An aromatic ring on a loop, the side chain of a phenylalanine, marks the site where a 121-residue nanobody (VHH) is modelled against its target, kynurenine formamidase (BNA7) from Scheffersomyces stipitis.

Target sequence: MSEKIVFYGKEQLQRIRIFNYSESNDKTLIVLHGGGWRDPRNSYNDFEDMANYILEEKKATNINIIGIDYRLSPFIKHPVHLIDVLTAFRYILENYKTGQLSIVGHSVGATLLLEILNYVEIIQTGLEQLETSEPSIEELQTLFDFISKNLTFKTMYFLDGIYDVRALLEEYPSYDFFVKSAFVSTVAIEEASQLSWKQHNEAFKIAVDKYEILHSLEDELLSLNQPKLFAKYLQDRKIECSFRTGNWGEHEQVYRSQAVSEHVLQNM

Starting binder sequence: EVQLVESGGGLVQPGGSLRLSCAASGFTFDELYMTWVRQAPGKGLEWVASISQDGEKTDYVDSVKGRFTISRDNAKKSLYLQMNSLRAEDTAVYYCARWGHWKEPTWFDYRGQGTLVTVSS

Co-folded model of the target and the binder:
């Protein structure tokens, strides 16, 4: 596996790791870490064991693996994490032949995957809550135009995710510390949650062929309530999804599970 | 072993200034966000200020903005808090902390005994 780091922006965390790459590979797996929007100990390296399993143990020969880092709170706030992720995707798609694209999002990484599905309204509304001049309207339109034309996914894997922040805080009130560090206000939290969970039957902004929800039964931080809510949301929109559970370790161990890595490999 | 050793507290009159220091050891200092937290008598922990790994980003609780300045020296593995225009309500034990794991009930990983700041006429 490679230690190659490439920067898609001028700040240190606006970077990707190329675990491997060949332009002849016709599949690319993107890995997107969690850490409550804030923990610098979580990075694309969380997926080092998954990459090692796929590339070195199983010797898969047709798959690229690329990890995305993004800027963290409290120094930036929602929707800047999502803007970074989309900027990373533009960089990847501009500089690499990816073939068919799939993505794994863990914890808040899964939250970001949900937000990608309706990114235009989420980003516009979130930026209205911030008193900032960056990105400019022109830069944002250029990014949105690129993403709308070029980003599609075969499979999104949602791993031990957070999907409904309001329900999360109702179940676990003590989690408000990390949630409040990621958003400028309670209003911003509620608007982001409402926009992610729109009741309209409008199509998502990003085409996705398959939705895979995975949740470890041993996760000590998140009950099955979160993935059940998301599965029901997809069912209510008449979107078929797979929902799987297993004994895959605690919250920060699930992405190190060989069973999880095998499932991802087999279904991409 | 992770160690965080605070110093620089003392008794000061309202409007005065103090500079707190924190010596860090037992971990890779320049890879972590660092934080000052404080605990007033009979109260819970309050976040005061945070600083990024390279020192270029800072954030403060509203009550200290414009009065306090957080800084770090990665070569010396040291964290600082310059406190100006001190008020009675700034009286607290001040702790140097690593940015705690996001899954903790409190988001601060502090290990030292703290340094007492008393603002009193």
């Amino acid at each position: 596996m490679s230690e190659k780091i490439v920067f898609y922006g001028k700040e240190q965390l606006q970077r990707i790791r190329i675990f491997n790459y060949s332009e002849s590979n016709d599949k690319t797996l993107i890995v997107l870490h969690g850490g409550g929007w804030r923990d610098p100990r979580n990075s694309y390296n969380d997926f080092e064991d998954m990459a090692n399993y796929i590339l070195e143990e199983k010797k898969a020969t047709n798959i690229n693996i690329i990890g995305i880092d993004y800027r963290l709170s409290p120094f930036i706030k929602h929707p800047v994490h999502l803007i970074d992720v989309l900027t990373a995707f533009r960089y990847i798609l501009e500089n690499y032949k990816t073939g068919q694209l799939s993505i794994v999002g863990h914890s808040v990484g899964a939250t970001l995957l949900l937000e990608i599905l309706n990114y235009v309204e989420i980003i516009q509304t979130g930026l209205e809550q911030l008193e900032t001049s960056e990105p400019s309207i022109e830069e944002l339109q250029t990014l949105f135009d690129f993403i709308s034309k070029n980003l599609t996914f075969k499979t999104m894997y949602f791993l031990d995710g957070i999907y409904d922040v309001r329900a999360l805080l109702e179940e676990y009130p003590s989690y408000d510390f990390f949630v409040k560090s990621a958003f400028v206000s309670t209003v911003a939290i509620e608007e982001a949650s409402q926009l992610s969970w729109k009741q309209h039957n409008e199509a998502f902004k990003i085409a996705v062929d398959k939705y895979e929800i995975l949740h470890s039964l041993e996760d000590e931080l998140l009950s099955l309530n979160q993935p059940k809510l998301f599965a029901k949301y997809l069912q209510d929109r008449k979107i078929e999804c797979s929902f799987r559970t297993g004994n895959w370790g605690e919250h920060e161990q699930v992405y190190r599970s060989q069973a999880v890595s095998e499932h991802v490999l087999q279904n991409m | 072993e992770v160690q965080l050793v605070e110093s620089g507290g003392g008794l000061v009159q309202p409007g005065g200034s103090l500079r707190l220091s924190c010596a860090a050891s037992g971990f890779t200092f320049d890879e972590l966000y660092m934080t000052w937290v404080r605990q007033a008598p009979g109260k819970g922990l309050e976040w005061v200020a945070s600083i990024s790994q390279d020192g270029e980003k800072t954030d403060y609780v509203d009550s200290v903005k414009g009065r306090f300045t957080i800084s770090r020296d990665n070569a010396k593995k040291s964290l600082y808090l310059q406190m100006n225009s001190l008020r009675a309500e700034d009286t607290a034990v001040y702790y140097c902390a690593r940015w705690g794991h996001w899954k903790e009930p409190t988001w601060f990983d502090y290990r030292g005994q703290g340094t007492l700041v008393t603002v009193s006429s």

All structures and outcomes here are computational predictions, and none is confirmed by experiment. Residues are numbered sequentially along each chain, not by an antibody scheme. Each round compares one substitution with the parent sequence, the best-ranked design up to that point.

## Round 1: Y33V

Binder Y33, in CDR1, rests against target P40 and F75. The likely effect of Y33V is that binding gets neither stronger nor weaker, and the parent sequence stands.

Valine keeps target F75 but gives up P40. Elsewhere, the salt bridge from binder K57 to target E11 disappears while one forms from binder D59 to target K77. Such exchanges may offset the missing ring.

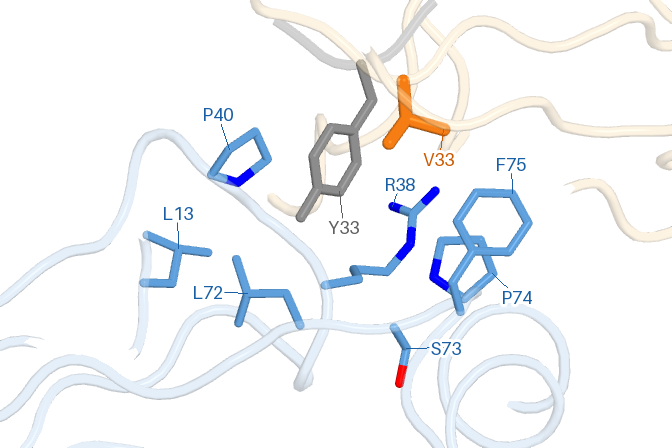
Y33V near target P40 and F75, with the old side chain in gray, the new one in orange and target residues in blue. Each close-up shows one of several predicted models, with close polar atoms joined by dashes; a bond that most other predictions lack is treated as absent in the text.

## Round 2: S50L

Binder S50, in CDR2, contacts target F75. With S50L in the binder, predicted affinity rises sharply, and this variant becomes the parent sequence.

Leucine reaches both P74 and F75 of the target, and binder D109 gains a salt bridge to target R41. Proline and phenylalanine present a nonpolar surface, which leucine probably covers better than a small, polar serine.

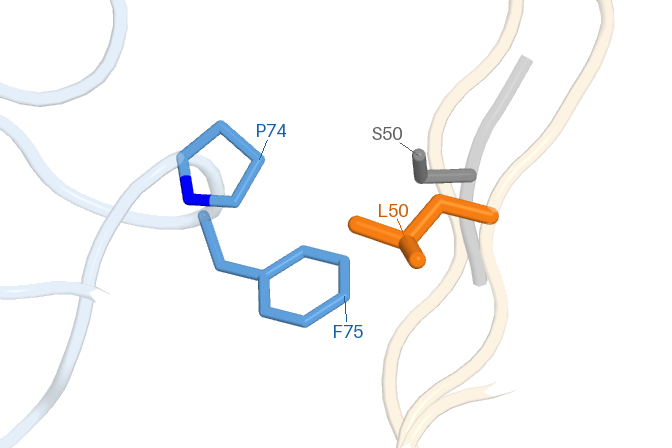
S50L with target P74 and F75.

## Round 3: W107Y

Binder W107, in CDR3, lies against target F177, a helix residue. In the predictions, W107Y registers as a probable regression from the parent sequence and is not kept.

Tyrosine loses that contact and only grazes target R38, although binder P105 now meets target F177. The larger tryptophan ring may be better able to span the gap to the helix.

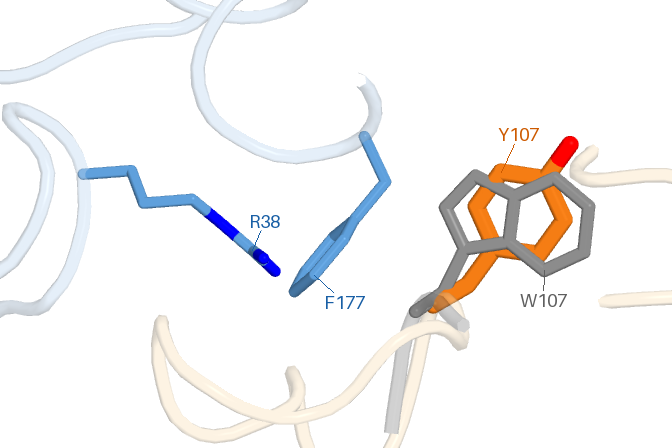
W107Y with target R38 and F177.

## Round 4: D59W

Binder D59, in CDR2, adjoins target F75. The expected effect of D59W is weaker binding, so aspartate stays.

Tryptophan contacts target P40 and F75, but the pose shifts: binder L50 leaves target P74 and F75, and binder Y33 also leaves F75. The bulky ring seems to win its place at the expense of existing packing.

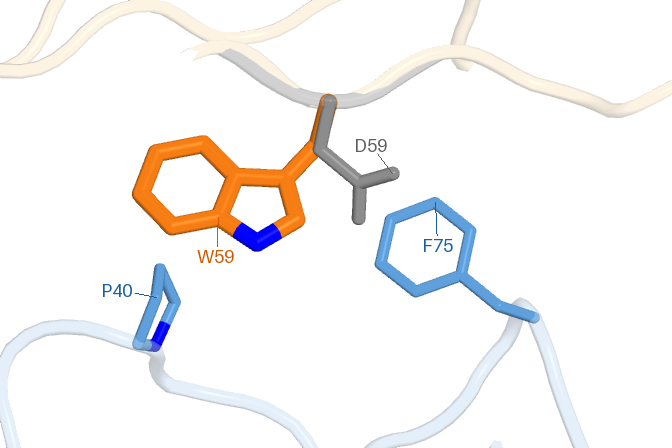
D59W with target P40 and F75, the previous binder superimposed on the new pose.

## Round 5: T58I

Binder T58, in CDR2, makes only glancing contact with target F75. When T58I is introduced, computed affinity holds, and the parent sequence is unchanged.

Isoleucine is just as peripheral to target F75, so its added hydrophobic surface presumably has little to bury itself against.

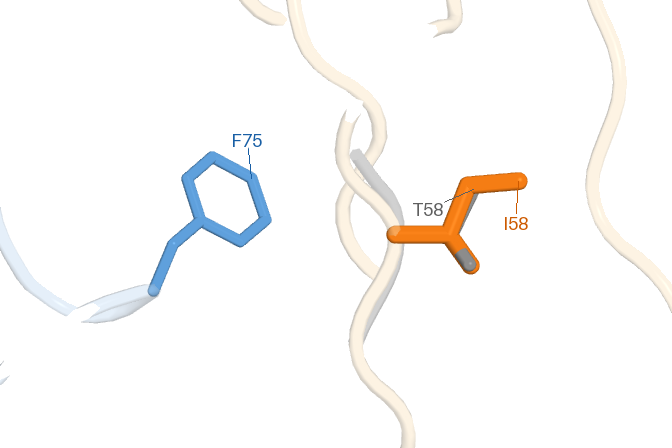
T58I with target F75.

## Round 6: S52L

Binder S52, also in CDR2, sits against target F75. S52L ranks as a predicted step down from the parent sequence and is set aside.

Leucine still contacts F75, but backbone hydrogen bonds from binder W99 to target R41 and from binder H101 to target R38 are lost. Binder K57 also comes near the like charge of target R71. Extra bulk here may unsettle the surrounding polar interactions.

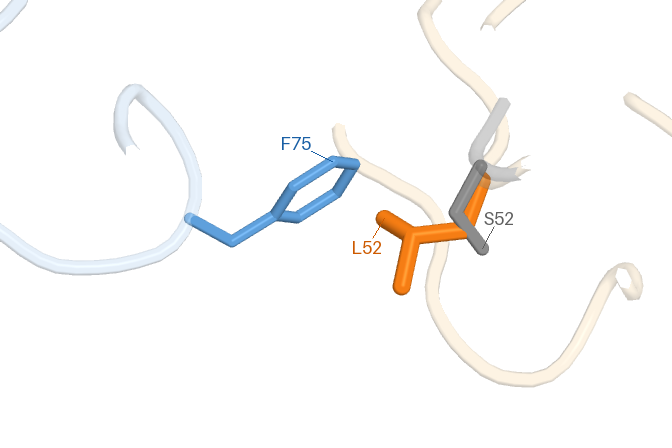
S52L with target F75.

## Round 7: Y33V

Binder Y33 still contacts target P40 and F75, now in a parent sequence carrying L50. The likely effect of Y33V in this background is that binding gets much weaker, and tyrosine is retained.

The variant cannot be placed reliably on the target, so no contacts explain the result. The contrast with round 1 suggests that tolerance of a substitution depends on the rest of the binder.

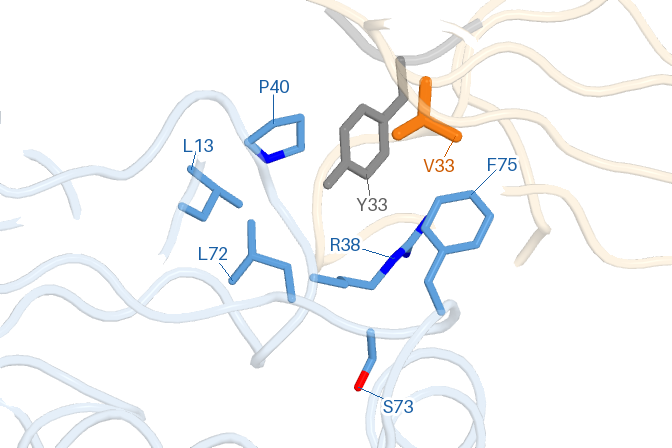
Y33V with target residues including R38, P40 and F75.

## Round 8: P105K

Binder P105, in CDR3, just brushes target F177. Putting P105K into the binder raises predicted affinity, and the substitution is carried forward.

Lysine only skims target Y175 and F177. Other contacts adjust: binder D59 gains target P74, binder H101 gains target D39, and binder W102 trades target R38 for L222. Removing proline's backbone constraint may let the loop settle differently, and lysine may suit the solvent-facing edge of the interface.

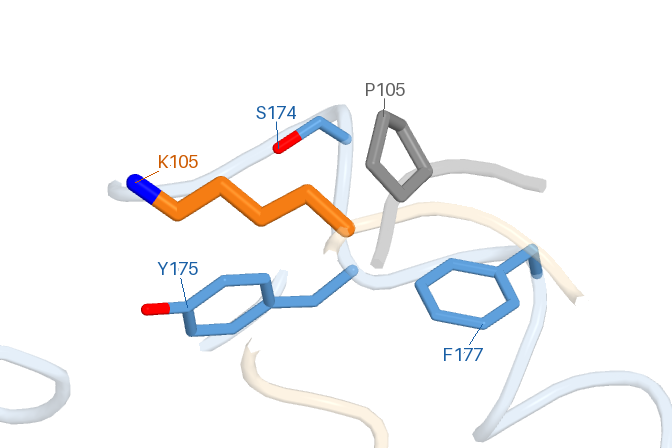
P105K with target S174, Y175 and F177.

## Round 9: L32T

Binder L32, in CDR1, lightly touches target R41. L32T is computed to be a large regression from the parent sequence and is dropped.

Threonine has no consistent partner on the target, and the backbone hydrogen bonds from binder W99 to target R41 and from binder G100 to target R38 disappear. Despite its slight direct contact, leucine may supply bulk that supports CDR3.

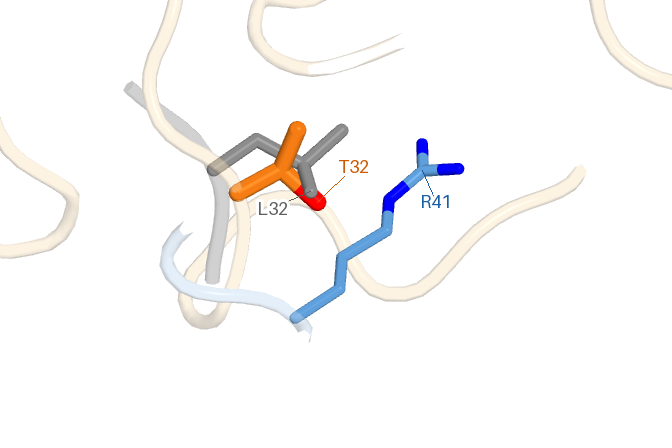
L32T with target R41.

## Round 10: W102S

Binder W102, in CDR3, nestles among target G35, G36, Y175, F178, L221, L222 and H251. The expected effect of W102S is far weaker binding, so the parent sequence stands.

Serine holds none of these contacts steadily, and binder D59 also loses target P74 and F75. A small hydroxyl side chain probably leaves this largely nonpolar pocket unfilled, removing an anchor for the loop.

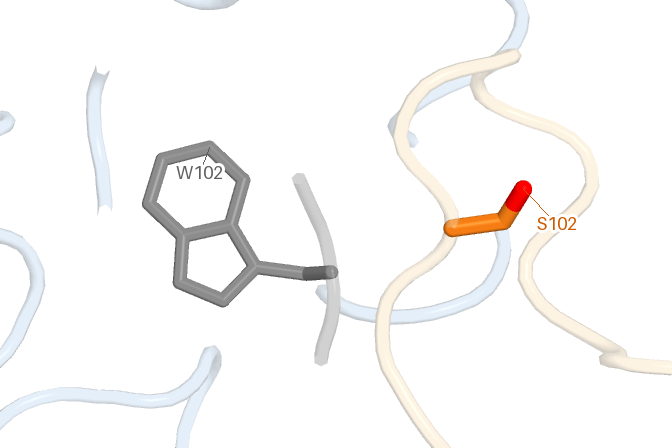
W102S, with the previous binder superimposed on the new pose.

## Round 11: L32W

Binder L32 remains in marginal contact with target R41. With L32W in place, modelled affinity rises, giving a new parent sequence.

Tryptophan lies against target R41, and binder W99 gains target P40. R41 loses its salt bridge with binder D109 and its backbone hydrogen bond with binder W99, but also its like-charge approach to binder R98. A broad aromatic face is a good partner for arginine, and together with L32T the result suggests that this position rewards size.

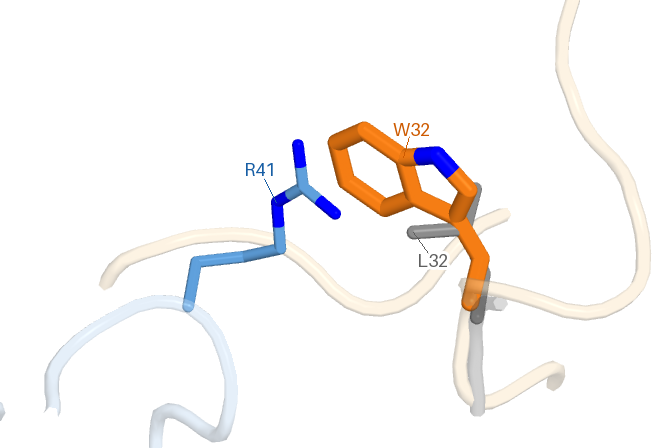
L32W with target R41.

## Round 12: K105V

Binder K105 now leans on target Y175. K105V registers as a predicted regression from the parent sequence, and lysine stays.

Valine contacts both S174 and Y175 of the target, while binder W99 loses target P40. The local contacts alone do not explain the decline. Since lysine outranks both proline and valine, flexibility or charge may matter more here than nonpolar packing.

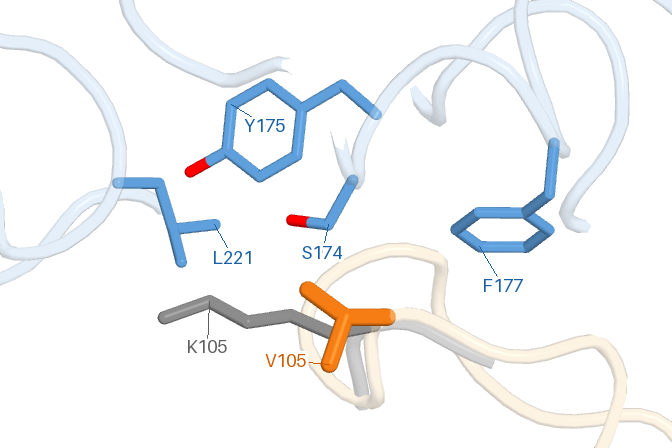
K105V with target S174, Y175, F177 and L221.

## Round 13: W102I

Binder W102 occupies the same pocket as before and makes a backbone hydrogen bond to target D39. When W102I enters the binder, predicted affinity holds, and the parent sequence keeps tryptophan.

Isoleucine contacts target G36, R38, F177, F178 and L221. Set beside W102S, this implies that the pocket needs a substantial hydrophobic side chain, though not necessarily an aromatic one.

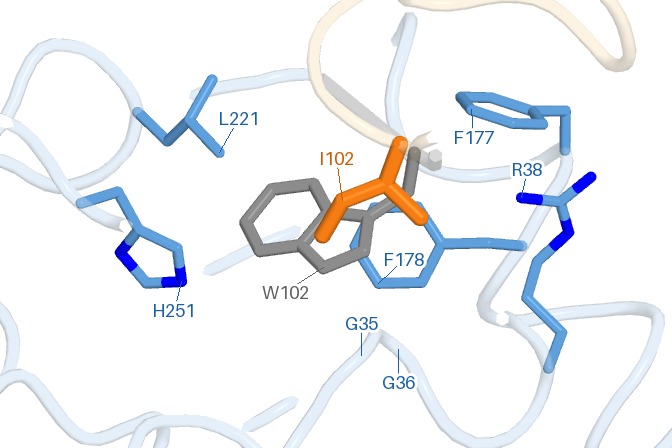
W102I with target residues including G36, R38, F177, F178 and L221.

## Round 14: K57L

Binder K57, in CDR2, forms a salt bridge with target E11 and lies along target F75. The likely effect of K57L is that binding gets slightly stronger, and the substitution is kept.

Leucine gives up the salt bridge but retains F75. Binder framework residue W47 gains target P74, while binder W102 loses target L222. The ion pair may contribute little, leaving a nonpolar neighbor for F75 marginally preferable.

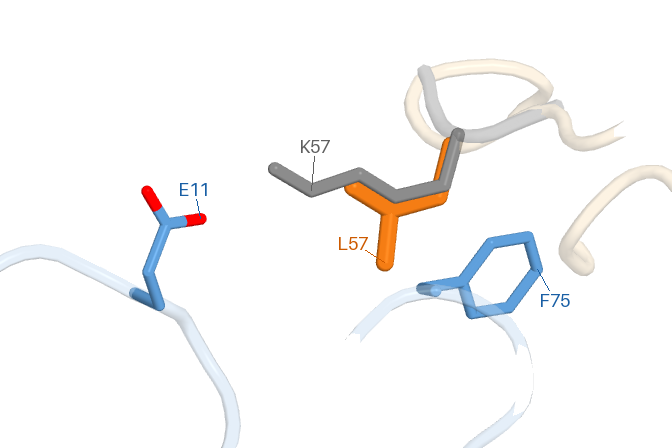
K57L with target E11 and F75.

## The final design and what the predictions favor

The best variant of the series combines L32W, S50L, K57L and P105K. It ranks far above the starting design, with a confidently predicted interface.

Final binder sequence: EVQLVESGGGLVQPGGSLRLSCAASGFTFDEWYMTWVRQAPGKGLEWVALISQDGELTDYVDSVKGRFTISRDNAKKSLYLQMNSLRAEDTAVYYCARWGHWKEKTWFDYRGQGTLVTVSS

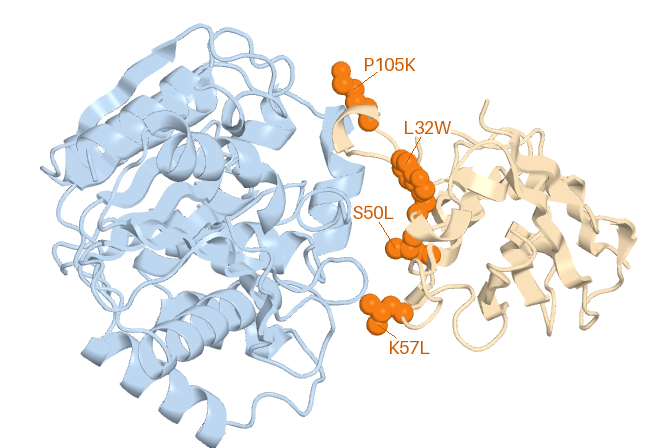
The whole final complex, with the target in pale blue, the binder in pale orange and side chains that differ from the start as orange spheres.

The predictions favor nonpolar cover for target P74 and F75, chiefly from leucine at binder position 50, accompanied by tyrosine at 33 and, with a slight benefit, leucine at 57. The pocket lined by target G36, F178 and L221 calls for a sizeable hydrophobic residue at binder position 102, either tryptophan or isoleucine. Tryptophan is preferred at binder position 32, against target R41, and probably at binder position 107, against target F177. Lysine is the best of the residues tried at binder position 105. Binder W99 and G100 hydrogen-bond to target R38, although neither is varied here.

The predictions disfavor small polar residues at binder positions 32 and 102, proline or valine at 105, and valine at 33 once L50 is present. They also argue against crowding target F75 indiscriminately: binder S52 and D59 fare better than the bulkier leucine and tryptophan tried in their places.